# Reshaping a minibinder against a Capnocytophaga YopX domain protein

The starting design is a helical minibinder of 83 residues, modelled against the YopX protein domain-containing protein from Capnocytophaga.

Target: MSIINKIWKTEEKKLPCTNCIVFGNDNVIILDFVTYYESNTKKSSAEISPLCDTTISSILKYNPCENWVWVDIWNELIADGKQKFVCGEGSYGNEGFVACEDLEGNLIWGMFFDQTNPIAELKIIDNILIGITEHRESQIEINLKDITDIKFIIYDRD

Starting design: MLERAMRRLDRHEKELERIIESGELSAEEVEALLDRRMNKLIEGNASDIRSEEDFQAWLRFRAEILSRLARLKGYLRRVRASR

Computed backbone of the complex, before any changes:
Amino acid sequence: MSIINKIWKTEEKKLPCTNCIVFGNDNVIILDFVTYYESNTKKSSAEISPLCDTTISSILKYNPCENWVWVDIWNELIADGKQKFVCGEGSYGNEGFVACEDLEGNLIWGMFFDQTNPIAELKIIDNILIGITEHRESQIEINLKDITDIKFIIYDRD
Amino acid sequence: MLERAMRRLDRHEKELERIIESGELSAEEVEALLDRRMNKLIEGNASDIRSEEDFQAWLRFRAEILSRLARLKGYLRRVRASR
């Protein structure tokens, strides 16, 4: 059993404490998550992109403390009777996550975001998994045909 | 809202006590960790402020964090003095 699944299949689920995609085989893609504010339009936007590949073992070796963040599940969505998607919060109040489990509760992939706020709802539209944040101020969009294609959409304010 | 913030603080406090007791980190490393986590809790719960009531609740939460930070630093010194 992979390191991530030894942890994921416990009472206290954890993900790597960084913006990332972690896979059930301990492979990790580190994500770059950049926000922008345009003062002329008063709009915020964000870009998420792959930064580098690594593994759980490498993260633990080079970062022996503060490697993990606990996550709490707020909601779930079962798709096609094959996979379960879960979402919720991290450890500090402004963090969010989305994860995909098989029907036996094994992690297929998990995504941790250190600045989205909690992700409270999930829905699927045209192969896009959409996570809506707690106060409905933004959404995460994950292309299920290529989960490295991730968008964070910040809604306009009145 | 305040209930969730206090639960996060309580979980962090318990974990930090275990880290202090473990002796795996130097006192300097533990103090930096304490400061970093408590600041992240303060900042992380500010994003939920939507009203004056929320802001007043957040101020009380911040005061509680500072109190627990001082207690944990005192605890760290006592545990390390006995080593």

Binder helix 1 sets R4, R8, R11 and H12 against the target's W70, W74, Y92 and nearby acidic residues. Helix 2 surrounds the target's loop residue Y92 with R37, K40, L41 and N45. All structures and outcomes here come from models, without experimental testing.

Each step makes replacements in the parent, the best design so far.

## Step 1: L41M

Problem: Binder L41 rests on target Y92. How does flexible methionine compare?

Solution: L41M underperforms in silico. Methionine still meets target Y92, but binder N45 loses its hydrogen bond to that residue's backbone, and binder R50 leaves target H135. Leucine may seat the helix better.

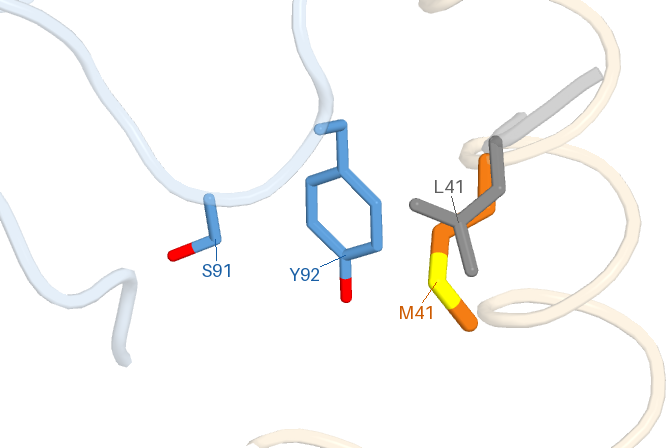
L41M beside target S91 and Y92, with the old side chain gray, the new orange and target residues blue. Dashes in these pictures mark polar contacts in a single prediction; the text counts only contacts that most of the models share.

## Step 2: R8Y+H12Y

Problem: What happens when both these helix 1 positions become tyrosine?

Solution: Predicted affinity decreases. The rings lie against target W70 and form hydrogen bonds, but position 8 surrenders its salt bridge with target E89 to binder R4, and binder N45 loses its bond to target Y92. The new contacts apparently cannot compensate.

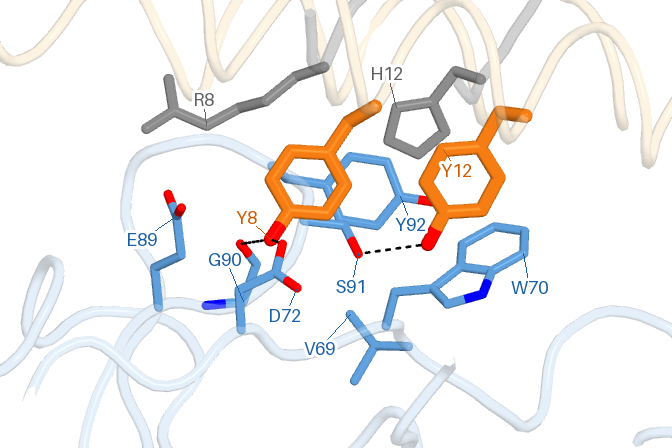
R8Y+H12Y among target W70, D72, E89, S91 and Y92.

## Step 3: R37N+L41F

Problem: Binder R37 and L41 both touch target Y92. How do asparagine and phenylalanine fare?

Solution: The calculation strongly disfavors the pair and finds no reliable binding arrangement. Losing the salt bridge from binder R37 to target E66, crowding target Y92, or both could be responsible.

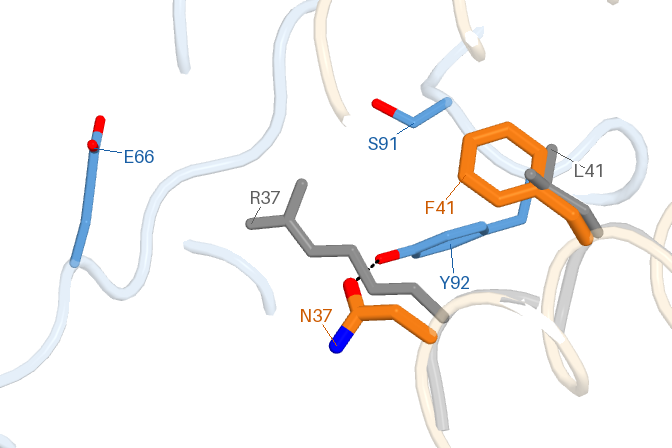
R37N+L41F near target E66, S91 and Y92.

## Step 4: L41V+D48E

Problem: What follows from shortening one helix 2 side chain and lengthening another?

Solution: This variant underperforms in silico. Binder E48 stays near the like-charged target E134 without aspartate's hydrogen bond to target H135. Valine still touches target Y92, but binder N45 again loses its bond there. Either replacement may contribute.

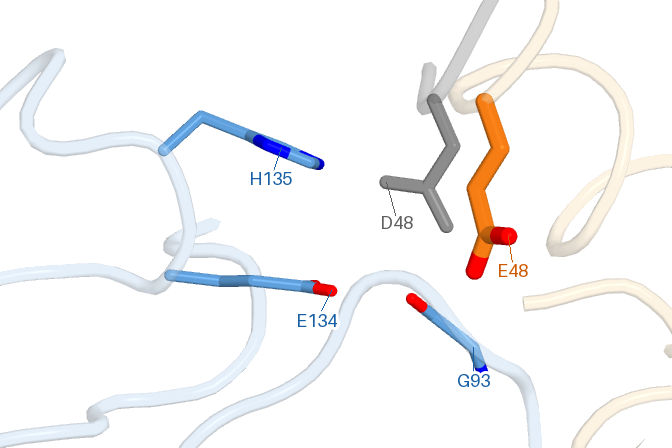
D48E near target G93, E134 and H135.

## Step 5: R4N+R11P

Problem: How does helix 1 respond when these arginines become asparagine and proline?

Solution: Predicted affinity decreases sharply, and the binder's placement becomes uncertain. Binder R4 had paired with target E134, and binder R11 with target E12 and D72. Both charges disappear, and proline probably distorts the helix too.

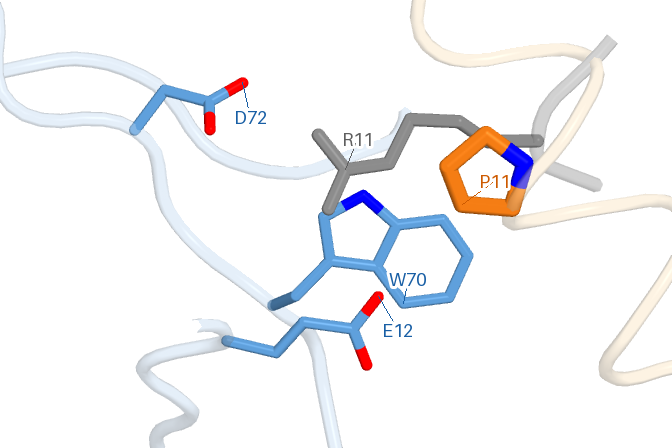
R11P beside target E12, W70 and D72.

## Step 6: R11F+R50H

Problem: Binder R11 lies on target W70, and binder loop residue R50 on target H135. What do rings do here?

Solution: They are heavily disfavored by the calculation, which yields no dependable complex. Phenylalanine cannot form salt bridges with target E12 and D72, a plausible cause, although R50H may contribute.

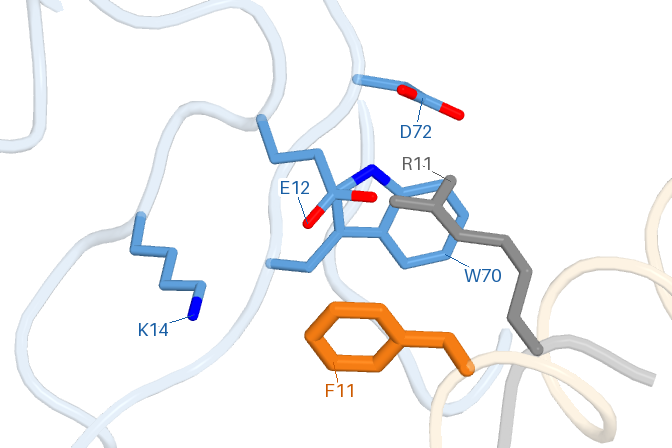
R11F among target E12, K14, W70 and D72.

## Step 7: F55Y

Problem: What is the effect of adding a hydroxyl to this helix 3 ring?

Solution: F55Y outperforms the parent in silico and is carried forward. Neither residue touches the target consistently, so the contacts do not explain the gain.

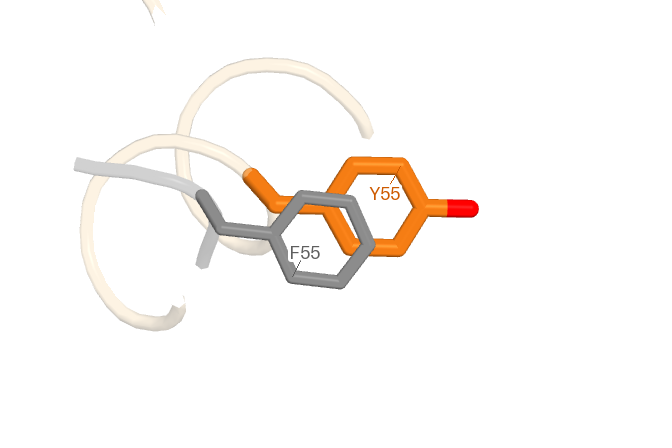
F55Y, with no target residue near enough to draw.

## Step 8: R36Y+D48S

Problem: What happens when two charged helix 2 residues become neutral?

Solution: Predicted affinity increases, and both replacements join the parent. Binder R36 only grazed target C65 and E66, whereas tyrosine settles against E66. Serine removes a negative charge near target E134, probably easing repulsion, and binder R50 gains a salt bridge with target E137.

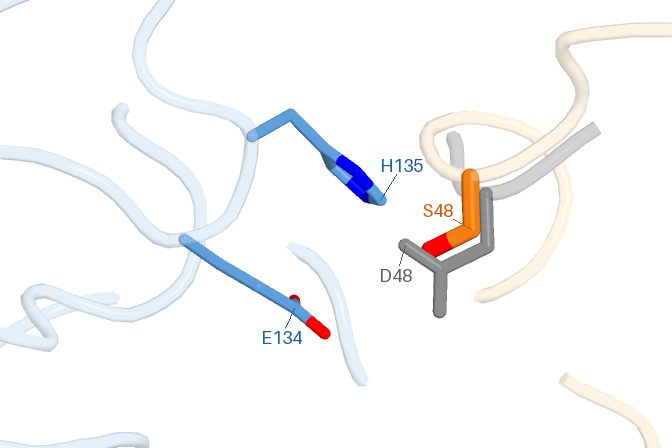
D48S beside target E134 and H135.

## Step 9: H12V+R37I

Problem: How do branched hydrocarbon side chains fare around target Y92?

Solution: They underperform badly in silico. Valine barely reaches target Y92, losing histidine's contact with target W70 and hydrogen bond to the target S91 backbone. Isoleucine touches target Y92 but cannot pair with target E66. Hydrophobic contact alone seems insufficient.

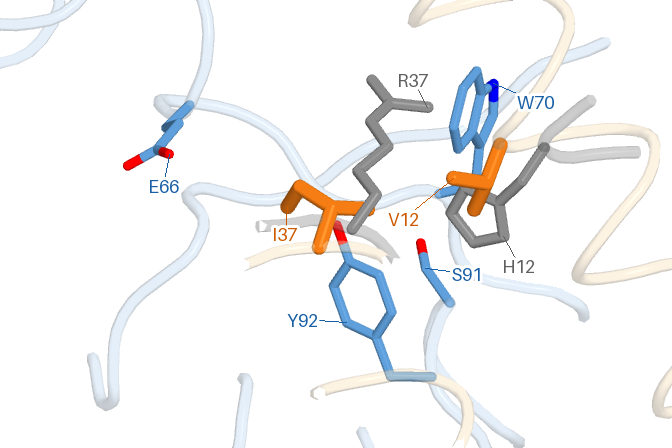
H12V+R37I among target E66, W70, S91 and Y92.

## Step 10: R11M+K40M

Problem: Methionine is long but uncharged. What does it do at these basic binder positions?

Solution: Predicted affinity decreases steeply. Packing against target W70 and Y92 survives, but position 11 loses its salt bridges to target E12 and D72, and position 40 its bridge to target E95. This suggests that charge matters at one or both sites.

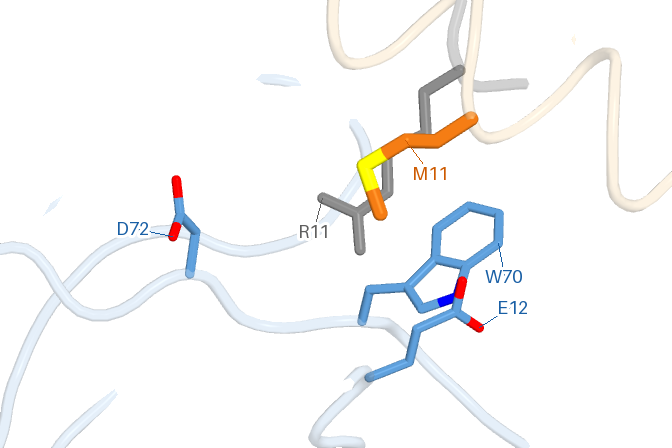
R11M beside target E12, W70 and D72.

## Step 11: S48D

Problem: What if aspartate returns while binder Y36 stays?

Solution: The reversal is disfavored by the calculation. Aspartate hydrogen-bonds to target H135 but brings negative charge back beside target E134, apparently the larger effect. This isolates a benefit of serine, leaving the contribution of binder Y36 unresolved.

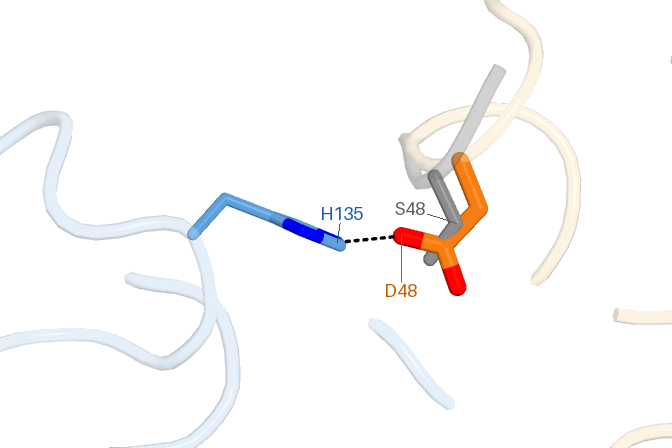
S48D beside target H135.

## Step 12: R4F

Problem: Binder R4 lies against target W74 and pairs with target E134. How does phenylalanine compare?

Solution: Predicted affinity is essentially unchanged, and the parent stays. Phenylalanine makes no lasting target contact, suggesting that this arginine's interactions bring little net benefit.

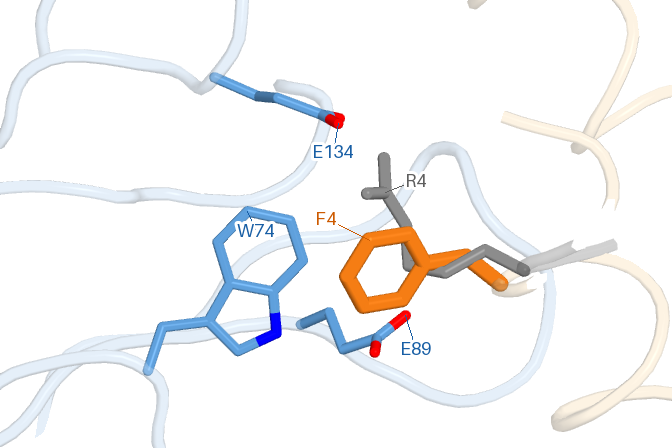
R4F near target W74, E89 and E134.

## Step 13: K40F+S47T

Problem: What do an aromatic ring and an extra methyl group bring to helix 2?

Solution: The pair underperforms in silico. Threonine keeps the hydrogen bond to target N117 and adds contact with target N94. Phenylalanine stays on target Y92 but forfeits the salt bridge to target E95, a plausible though unisolated cause.

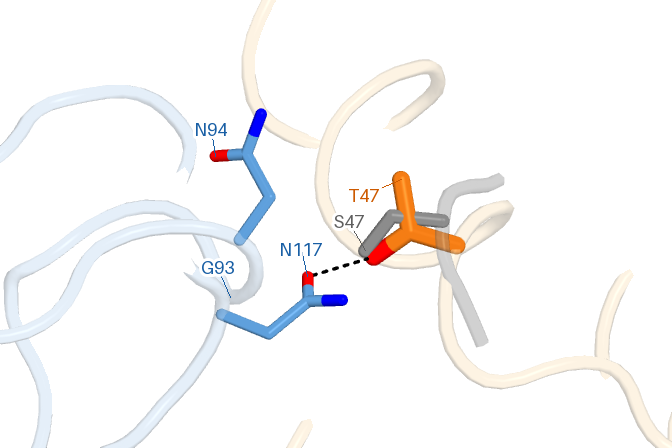
S47T near target G93, N94 and N117.

## Step 14: R4Y+R11Y

Problem: How do tyrosines fare opposite the target's tryptophans?

Solution: The calculation disfavors them. They retain contact with target W74 and W70 but lose the salt bridges to target E134, E12 and D72, while binder Y36 leaves target E66. Binder R7 now pairs with target D72, perhaps cushioning the loss.

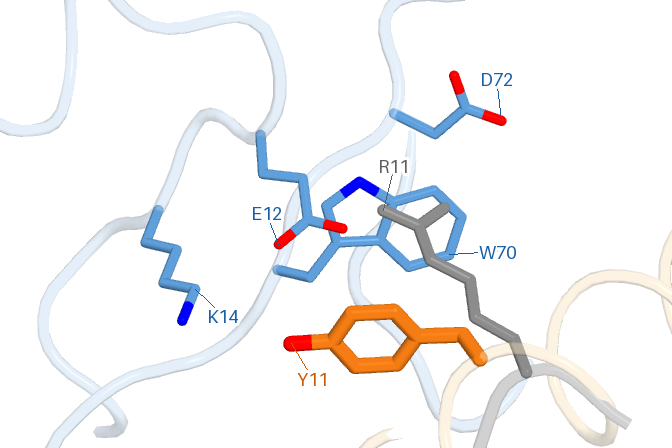
R11Y among target E12, K14, W70 and D72.

## Step 15: Y36R+S48L

Problem: What results from restoring binder R36 while placing leucine at position 48?

Solution: Predicted affinity decreases greatly. Arginine only brushes target E66, where tyrosine had packed. Leucine meets target G93, whereas serine lightly touched target H135. Its bulk may suit this polar site poorly, but the two effects are not separated.

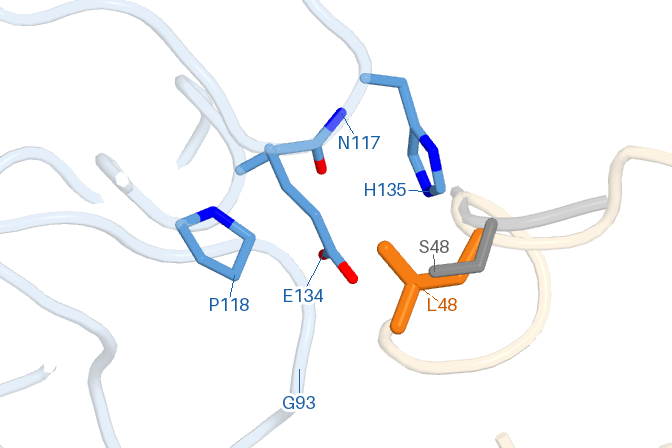
S48L among target G93, N117, P118, E134 and H135.

## Step 16: H12F+R37D

Problem: What do a nonpolar ring and a reversed charge do beside target Y92?

Solution: This design falls far behind in silico. Phenylalanine preserves packing on target W70 and Y92 but loses the hydrogen bond to target S91. Aspartate bonds to target Y92, yet probably repels target E66, formerly arginine's partner.

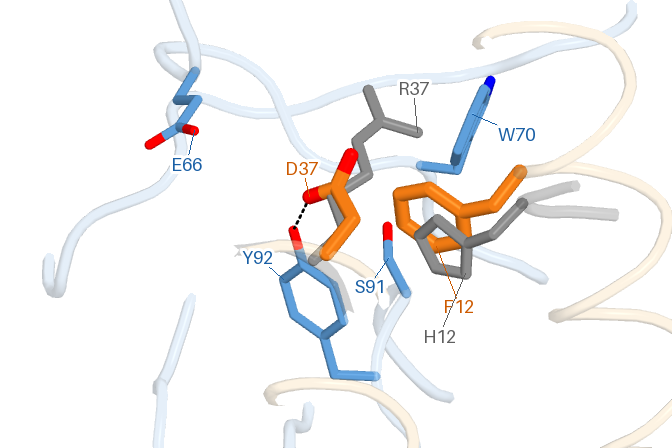
H12F+R37D among target E66, W70, S91 and Y92.

## Step 17: R4K+A63E

Problem: How does the binder fare with lysine on helix 1 and glutamate on helix 3?

Solution: The pair is favored by the calculation and kept. Lysine retains the salt bridge to target E134 without touching target W74, and position 63 has no stable target contact before or after. These contacts leave the gain unexplained.

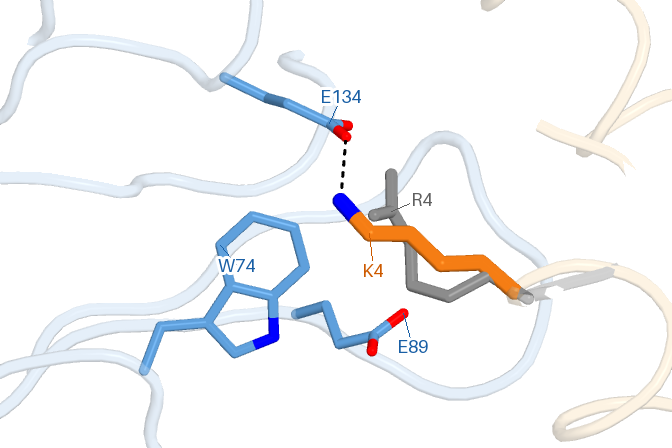
R4K near target W74, E89 and E134.

## R4K+R36Y+D48S+F55Y+A63E

The best design carries these five replacements. It far outperforms the start in silico, and its interface is predicted with confidence.

Final design: MLEKAMRRLDRHEKELERIIESGELSAEEVEALLDYRMNKLIEGNASSIRSEEDYQAWLRFREEILSRLARLKGYLRRVRASR

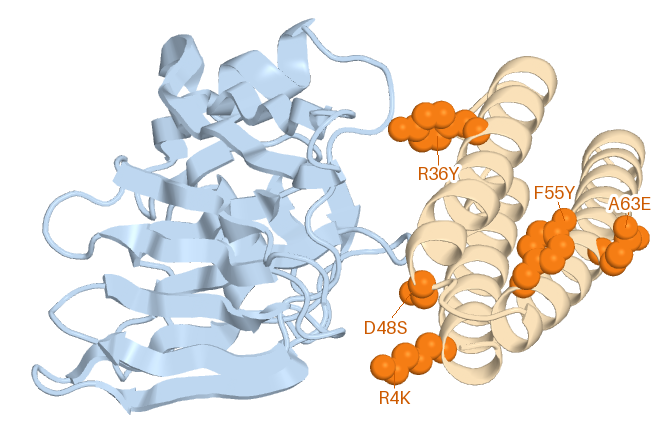
The final complex, with the target pale blue, the binder pale orange and side chains that differ from the start as orange spheres.

For this target, the predictions favor side chains that combine packing on its aromatic rings with a polar interaction. Binder R11 covers target W70 while pairing with E12 and D72, and binder R8 pairs with target E89. Binder R37 and K40 flank target Y92 while reaching the target's E66 and E95. Binder H12 touches both rings and bonds to the target S91 backbone.

Around them, the models favor leucine at binder position 41, hydrogen bonds from binder N45 and S47 to target Y92 and N117, and small, neutral serine at position 48. Position 4 appears tolerant, while binder K4, Y36 and E63 gain only as members of pairs.

Predicted affinity decreases in variants that strip the positive charge from binder positions 8, 11, 37 or 40, replace H12 or L41, or put an acid or leucine at 48. Most were changed in pairs, so individual blame is uncertain, but the calculations argue against trading these polar contacts for hydrophobic packing alone.